The target is the sulfate transporter/antisigma-factor antagonist STAS from Desulfocurvibacter africanus.

Target sequence: MGNCEKVDDRLVLSGEFTIEHAADLKAFLAEAAAAGGPGLVDLTQVTRAGISLFQLLISFATTMEASGFDVRFTGLNEYLTSLAETAGVRDALAPHIAEGG

Starting minibinder: SKELRKEVEKTVKDAFPGGEDFRPLIKIKSSKKGITLSFDAPKPNKLMADVMIKELREHFKDKDVEVSGEVDKKKKKINIFIEFLGANN

Co-folded model of the target and the binder:
């Protein structure tokens, strides 16, 4: 069960984000993109993820940048980083990662 | 069936939102036998394909589909196939 929440200047994702949650995450990110931000996505509380999480985050970042807004991801732990590498999306994700880690 | 196809297509398009306002990482093709997901990977390997296959198989485990995939090192692509099984019409 994943939850998406706008907290101050951050989009906070918590819990599980697999294919079953993709529609809700897509709608949340689409609303944020239409509003022009915020462009900081906090992944600290993500406990389980599928490849769809990364696909949606990369798509969100690309959309925001086309509109002139930077998107940064924070809180990628070792689990999420390893999953992104295994799934072959690390290179697409890397330009958007805030701070080295 | 037509209902199963729509369900699978919606799931895939929501999880891999290519072709709209987003820049797609995955190309989606529909055919009578199923749905093909193709994505570019500079260094494709079997583990990348297996991660996606496993996730799709688990999601569709109670549906009449088969999920498989292949690594195309020459074209630097991974292709995932979701095939509709049986005579669903």
């Amino acid at each position: 069960m994943g939850n998406c929440e706008k907290v101050d200047d951050r989009l906070v994702l918590s819990g599980e984000f697999t294919i079953e949650h993709a529609a809700d995450l897509k709608a949340f990110l689409a609303e944020a993109a239409a509003a022009g931000g915020p462009g900081l996505v906090d992944l600290t509380q993500v406990t389980r993820a599928g490849i769809s999480l990364f696909q949606l985050l990369i798509s969100f970042a690309t959309t925001m940048e086309a509109s002139g807004f930077d998107v940064r991801f924070t809180g990628l732990n070792e689990y999420l980083t390893s999953l992104a590498e295994t799934a072959g999306v690390r290179d697409a994700l890397a330009p958007h990662i805030a701070e080295g880690g | 069936s037509k209902e199963l196809r729509k369900e699978v297509e919606k799931t895939v398009k929501d999880a891999f939102p290519g072709g709209e306002d987003f820049r797609p990482l995955i190309k989606i093709k529909s055919s009578k036998k199923g749905i093909t997901l193709s994505f570019d990977a500079p260094k494709p390997n079997k583990l990348m394909a297996d991660v996606m296959i496993k996730e799709l198989r688990e999601h569709f485990k109670d549906k009449d589909v088969e999920v498989s995939g292949e690594v195309d090192k020459k074209k630097k692509k991974i292709n995932i196939f979701i095939e509709f099984l049986g005579a669903n019409n």

All structures and binding outcomes here were computed, and none was measured in an experiment.

### Variant 1: L56Q

L56Q was predicted to impair binding, and the starting sequence remained the working design. In the binder's second helix, L56 had packed against target I19. With glutamine there, the complex could not be modelled with confidence. A polar amide was probably a poor partner for that hydrophobic side chain.

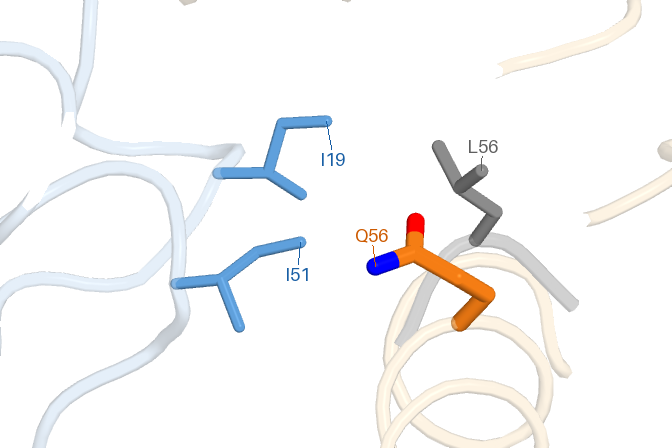
L56Q near target I19 and I51, with the old side chain gray, the new one orange and target residues blue. These views use one predicted model apiece and draw its polar contacts as dashes; the text follows the consensus of the predictions, so the two can differ.

### Variant 2: P17S/F39K

P17S/F39K was predicted to improve binding and became the working design. In the binder's first helix, serine gave up proline's contact with target L56. On the second strand, K39 hydrogen-bonded to the backbone of target A87, where phenylalanine had made no lasting contact. Lysine's long reach and ability to donate to a carbonyl may have helped, though neither edit was tested alone.

Binder F16 also gained packing on target I19 and S52, and binder E55 a bond to the S52 backbone. Binder D14 lost target A22, and binder V51 lost target T86.

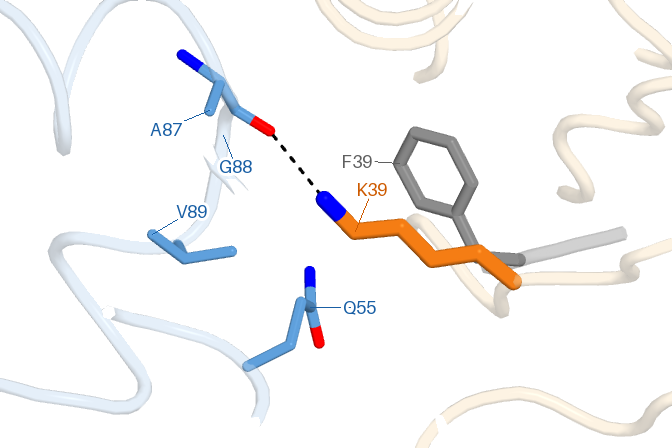
F39K beside target Q55, A87, G88 and V89.

### Variant 3: M48Q/H59Y

Next came M48Q/H59Y, which was predicted to improve binding and was carried forward. Both positions lay on the binder's second helix. Methionine had packed on target G88, while glutamine reached A87 too, plausibly suiting a patch with small side chains and accessible backbone. Tyrosine kept histidine's contacts with target I19 and E20. The gain could not be assigned to either edit.

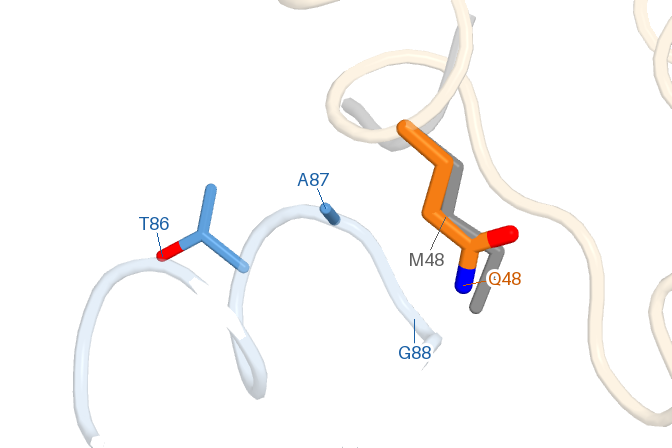
M48Q next to target T86, A87 and G88.

### Variant 4: D14L/V51I/E55S

D14L/V51I/E55S was predicted to impair binding severely and was discarded. Binder E55, in the second helix, had hydrogen-bonded to the backbone of target I19, I51 and S52, and to the S52 side chain. The much shorter serine only grazed I19.

Binder L14 still packed on target A23 and K26 but could not form aspartate's salt bridge to K26. The binder's new I51 kept target A87 and traded target I51 for T86. Losing the glutamate's bonds seemed the likeliest cause, although the other edits may have contributed.

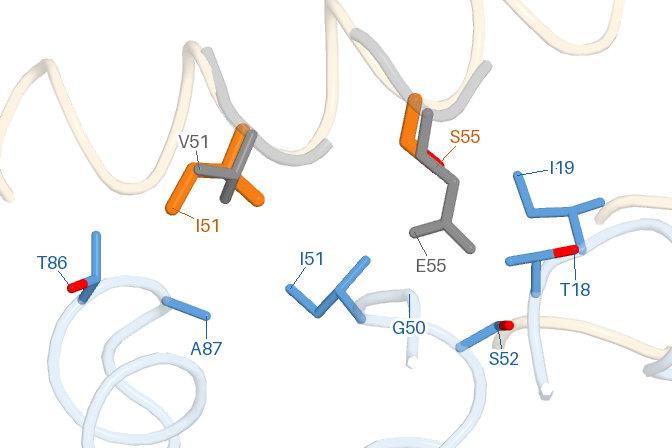
E55S and V51I with target T18, I19, G50, I51, S52, T86 and A87.

### Variant 5: D21T

On its own, D21T was predicted to improve binding, so it joined the working design. In the binder loop following the first helix, aspartate had formed a salt bridge with target K26 and packed on A30. Threonine only brushed K26, A30 and T63. These contacts did not explain the gain, but the salt bridge was evidently dispensable in the model.

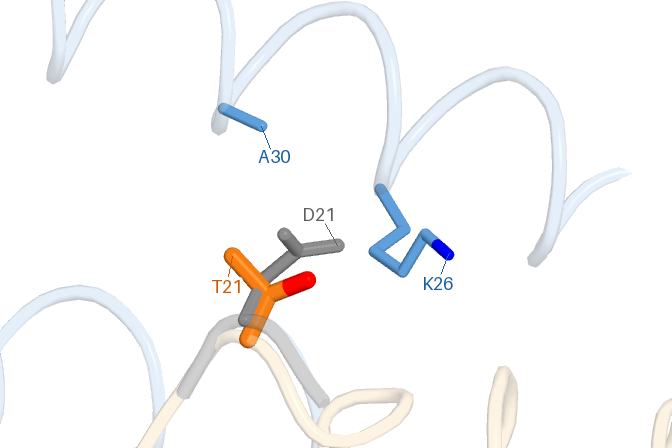
D21T near target K26 and A30.

### Variant 6: A15E/R23M

The pair A15E/R23M was predicted to impair binding sharply and was dropped. Binder A15, in the first helix, had packed on target I19. Binder R23, in the loop, had packed on target T63 and used its backbone to hydrogen-bond to S59 and T63. The variant gave no reliable binding geometry. A larger, charged residue against I19 was a plausible problem, but methionine's part could not be separated.

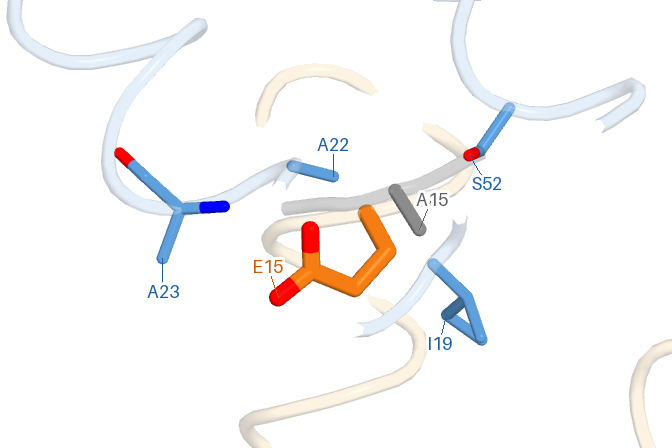
A15E with target I19, A22, A23 and S52.

### Variant 7: R23I/L47E/F60Y

R23I/L47E/F60Y was predicted to improve binding, and all three edits were kept. Binder I23 preserved the backbone bonds to target S59 and T63 and packed on T62 as well as T63. Its branched hydrocarbon may have suited the threonine methyl groups.

In the binder's second helix, E47 only skimmed target T86, where leucine had packed, and neither residue at position 60 made steady contact. Isoleucine thus offered the most visible explanation, though it was not isolated.

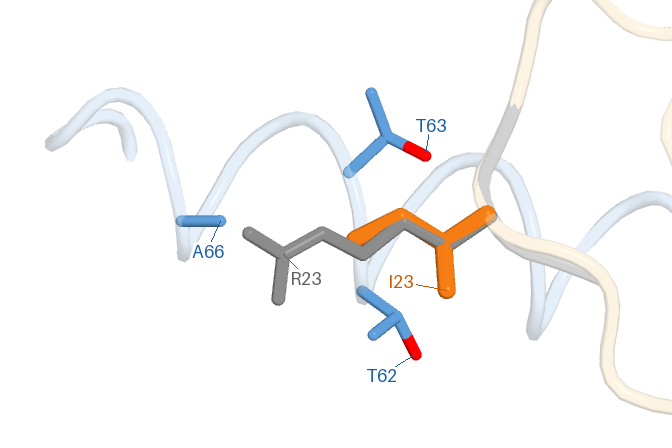
R23I beside target T62, T63 and A66.

### Variant 8: G19Q/P24K

With G19Q/P24K, the edits were predicted to impair binding, and the working design stood. Binder Q19 gained a backbone hydrogen bond to target K26, which glycine had hardly touched. Binder K24 lost proline's faint contact with target S59, and binder F22 stopped packing on K26. Glycine and proline have unusual backbone preferences, so replacing both may have disturbed the loop's shape.

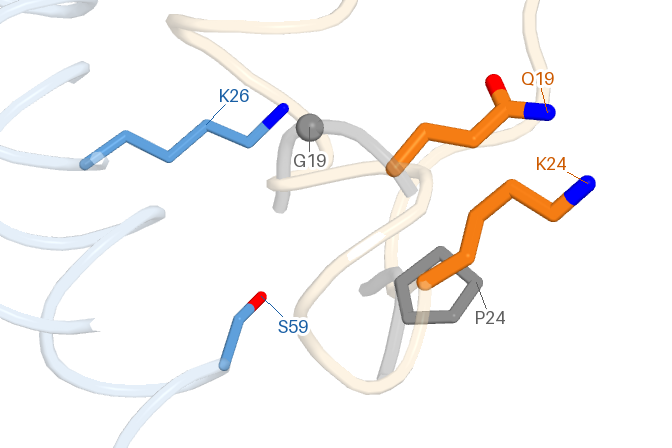
G19Q and P24K near target K26 and S59.

### Variant 9: G86N

G86N was predicted to leave binding essentially unchanged and was not adopted. This loop position near the binder's C-terminus made no steady target contact as either glycine or asparagine, consistent with the neutral result.

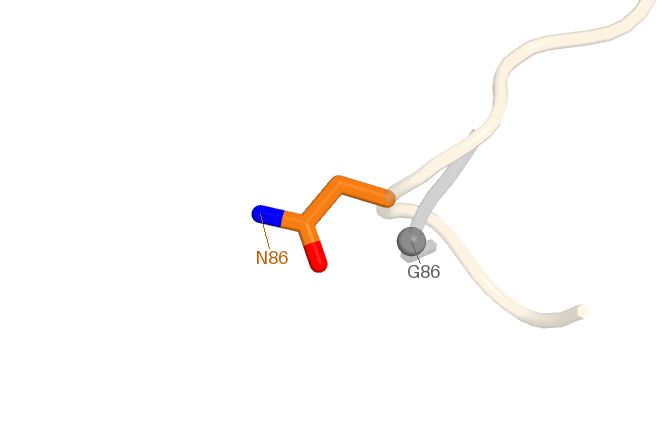
G86N, with no target residue close enough to be drawn.

### Variant 10: L25V/E55D/L56E

L25V/E55D/L56E was predicted to impair binding greatly and was set aside. Binder D55 kept the negative charge but lost all of glutamate's hydrogen bonds, suggesting that one methylene of reach mattered. Binder E56 barely met target I19, where leucine had packed, and binder K39 lost its bond to target A87. In the loop, V25 kept leucine's contacts with target I58 and S59 and added Q55, making the helix edits the likelier causes.

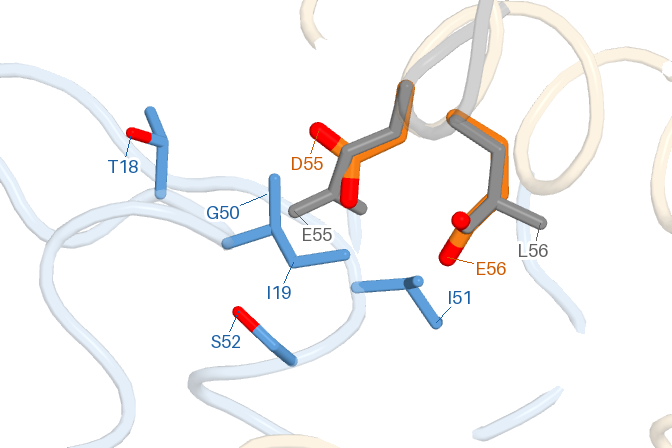
E55D and L56E with target T18, I19, G50, I51 and S52.

### Variant 11: T11I/E47R/L56A

T11I/E47R/L56A was also predicted to impair binding severely, leaving the working design as it was. Binder I11, in the first helix, packed on target I19, and binder R47 on target T86, both firming up marginal contacts. However, alanine at binder position 56 lost leucine's packing on I19. Contacts shifted elsewhere too, with binder F22 losing target L56. Together with the glutamine and glutamate variants, this suggested that binder position 56 needed both bulk and hydrophobicity.

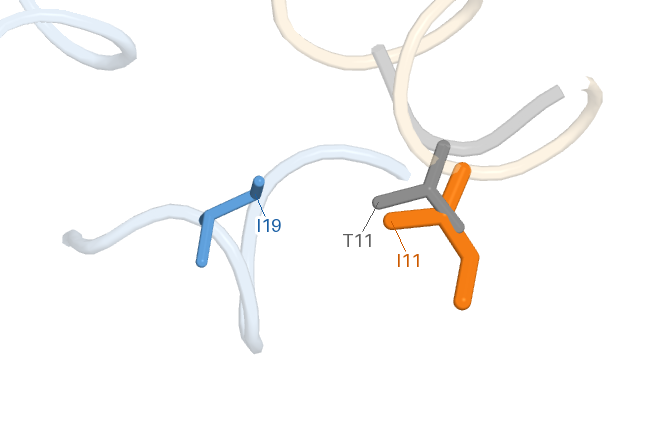
T11I next to target I19.

### Variant 12: F22Y/E55A

The combination F22Y/E55A was predicted to impair binding heavily and was not kept. From the binder's loop, F22 had packed among target K26, L29, A30, L56, S59, F60 and T63. Tyrosine hydrogen-bonded to the K26 and A30 backbone but lost packing on K26, L29 and L56, perhaps because its hydroxyl fitted poorly in a largely hydrophobic pocket. Binder A55 lost glutamate's whole bond network, so the pocket edit's own cost was unclear.

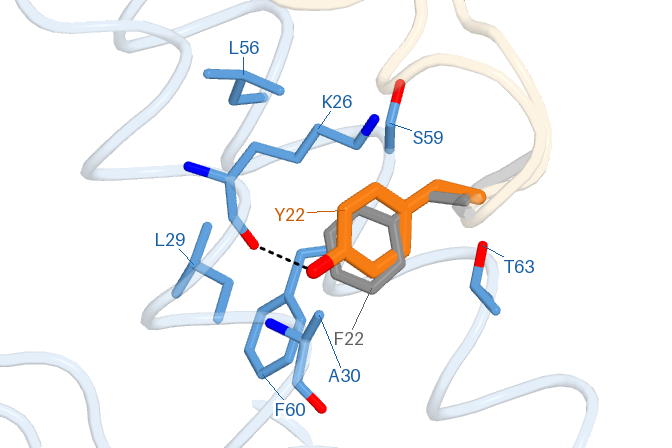
F22Y among target K26, L29, A30, L56, S59, F60 and T63.

### Variant 13: F22M/L25P

F22M/L25P was predicted to impair binding, and both loop edits were dropped. Binder M22 kept most of the pocket contacts but missed target K26 and L56. Binder P25 held target S59 while exchanging I58 for Q55. A flexible methionine may have filled the pocket less well than a flat ring, and proline may have constrained the loop unfavorably.

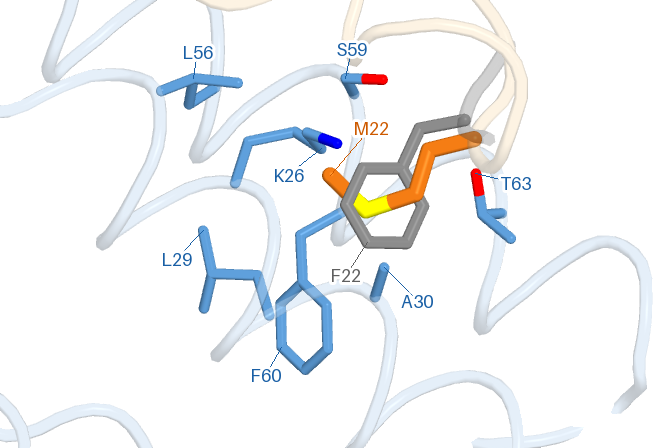
F22M with target K26, L29, A30, L56, S59, F60 and T63.

### Variant 14: F16Y/Y59H

F16Y/Y59H was predicted to have little effect on binding, so the working design stayed. In the binder's first helix, Y16 retained phenylalanine's packing on target I19, S52 and Q55 and added I51. Binder H59 kept target I19 and E20 and hydrogen-bonded to E20, while binder D14 lost packing on target K26. Both positions seemed to tolerate another aromatic ring, unless opposing effects cancelled.

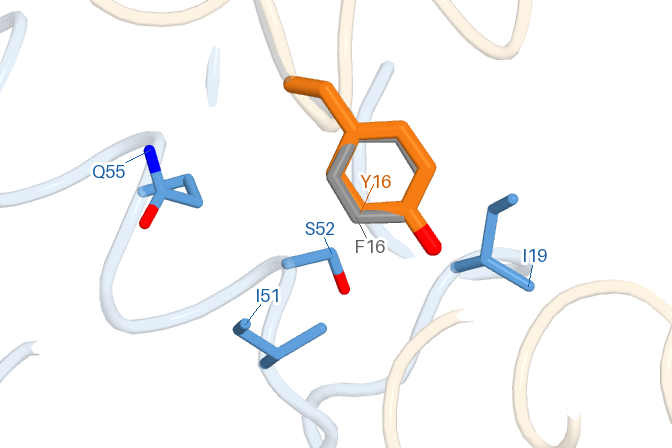
F16Y beside target I19, I51, S52 and Q55.

### Variant 15: G19E/T21Q/K39T

G19E/T21Q/K39T was predicted to impair binding and was passed over. Binder E19 and Q21 both hydrogen-bonded to target K26, the former through its backbone, and Q21 packed on K26 and A30, where the old residues had made only light contact. Binder T39, however, lost lysine's bond to target A87. Binder A15, F16 and F22 lost packing on target I19, Q55 and K26, respectively. As in variant 8, replacing G19 and adding bonds to K26 accompanied a setback, though the shortened position 39 could also explain it.

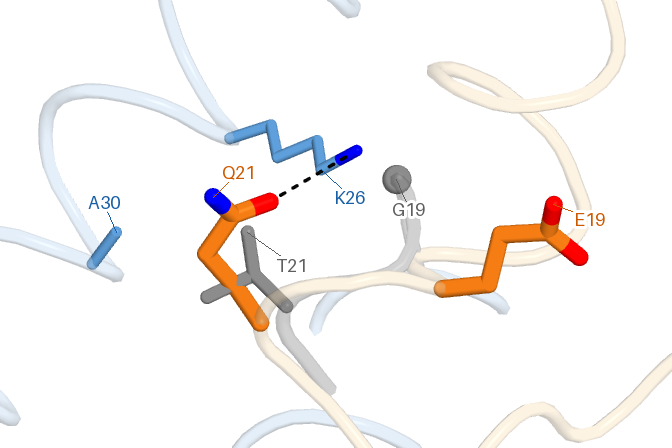
T21Q and G19E near target K26 and A30.

### Variant 16: F16K/F22I

F16K/F22I was predicted to impair binding drastically and was rejected. Binder F16 had covered target I19, S52 and Q55, and binder F22 had filled the pocket around target L29 and F60. Without both rings, no trustworthy complex was modelled. Lysine probably brought charge to a surface better suited to a ring, while isoleucine may have been too short for the pocket.

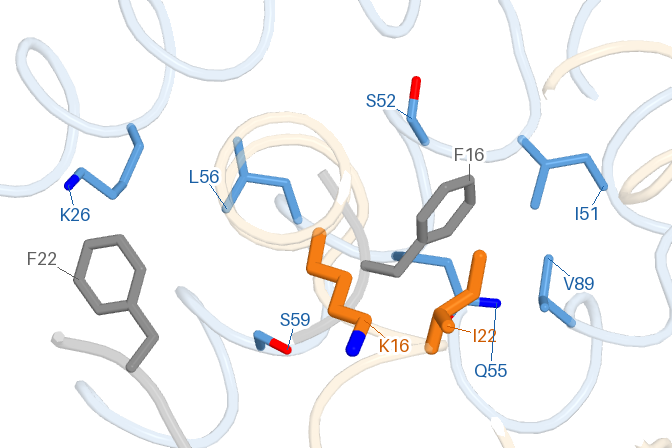
F22I and F16K, laid onto the earlier design's pose, with target K26, I51, S52, Q55, L56, S59 and V89.

### The final design and the target's preferences

The best design was variant 7, carrying P17S/D21T/R23I/F39K/L47E/M48Q/H59Y/F60Y. It had a confidently modelled interface and was predicted to bind far better than the start.

Final sequence: SKELRKEVEKTVKDAFSGGETFIPLIKIKSSKKGITLSKDAPKPNKEQADVMIKELREYYKDKDVEVSGEVDKKKKKINIFIEFLGANN

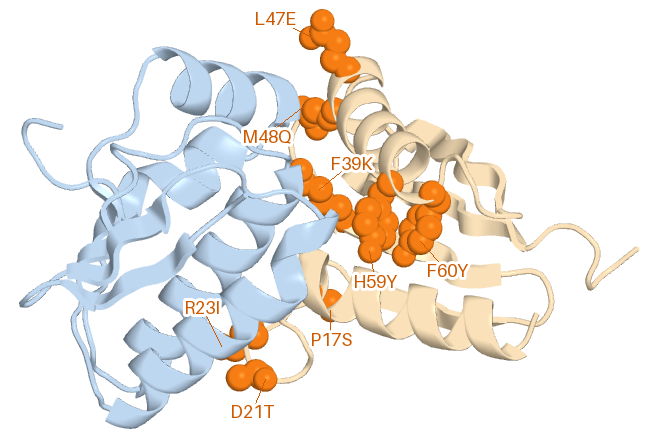
The whole final complex, with the target pale blue, the binder pale orange and side chains that differ from the start as orange spheres.

The predictions favored hydrophobic cover for target I19, with a small alanine at binder position 15, leucine at 56 and aromatic rings at 16 and 59. Alongside it, they favored glutamate at binder position 55, long enough to bond to the backbone of target I19, I51 and S52. In the binder's loop, they favored F22 in the pocket lined by target L29, L56 and F60, I23 against target T62 and T63, and L25 against target I58 and S59. Binder K39 and Q48 supplied long polar side chains near target A87, and binder D14 kept its salt bridge to target K26.

Most edits were tested in groups, so individual roles remained inferences. The predictions disfavored variants that shortened binder E55, made binder L56 small or polar, put charge at binder positions 15 or 16, or replaced binder F22 or G19. Extra hydrogen bonds to target K26 never made up for what was lost with them.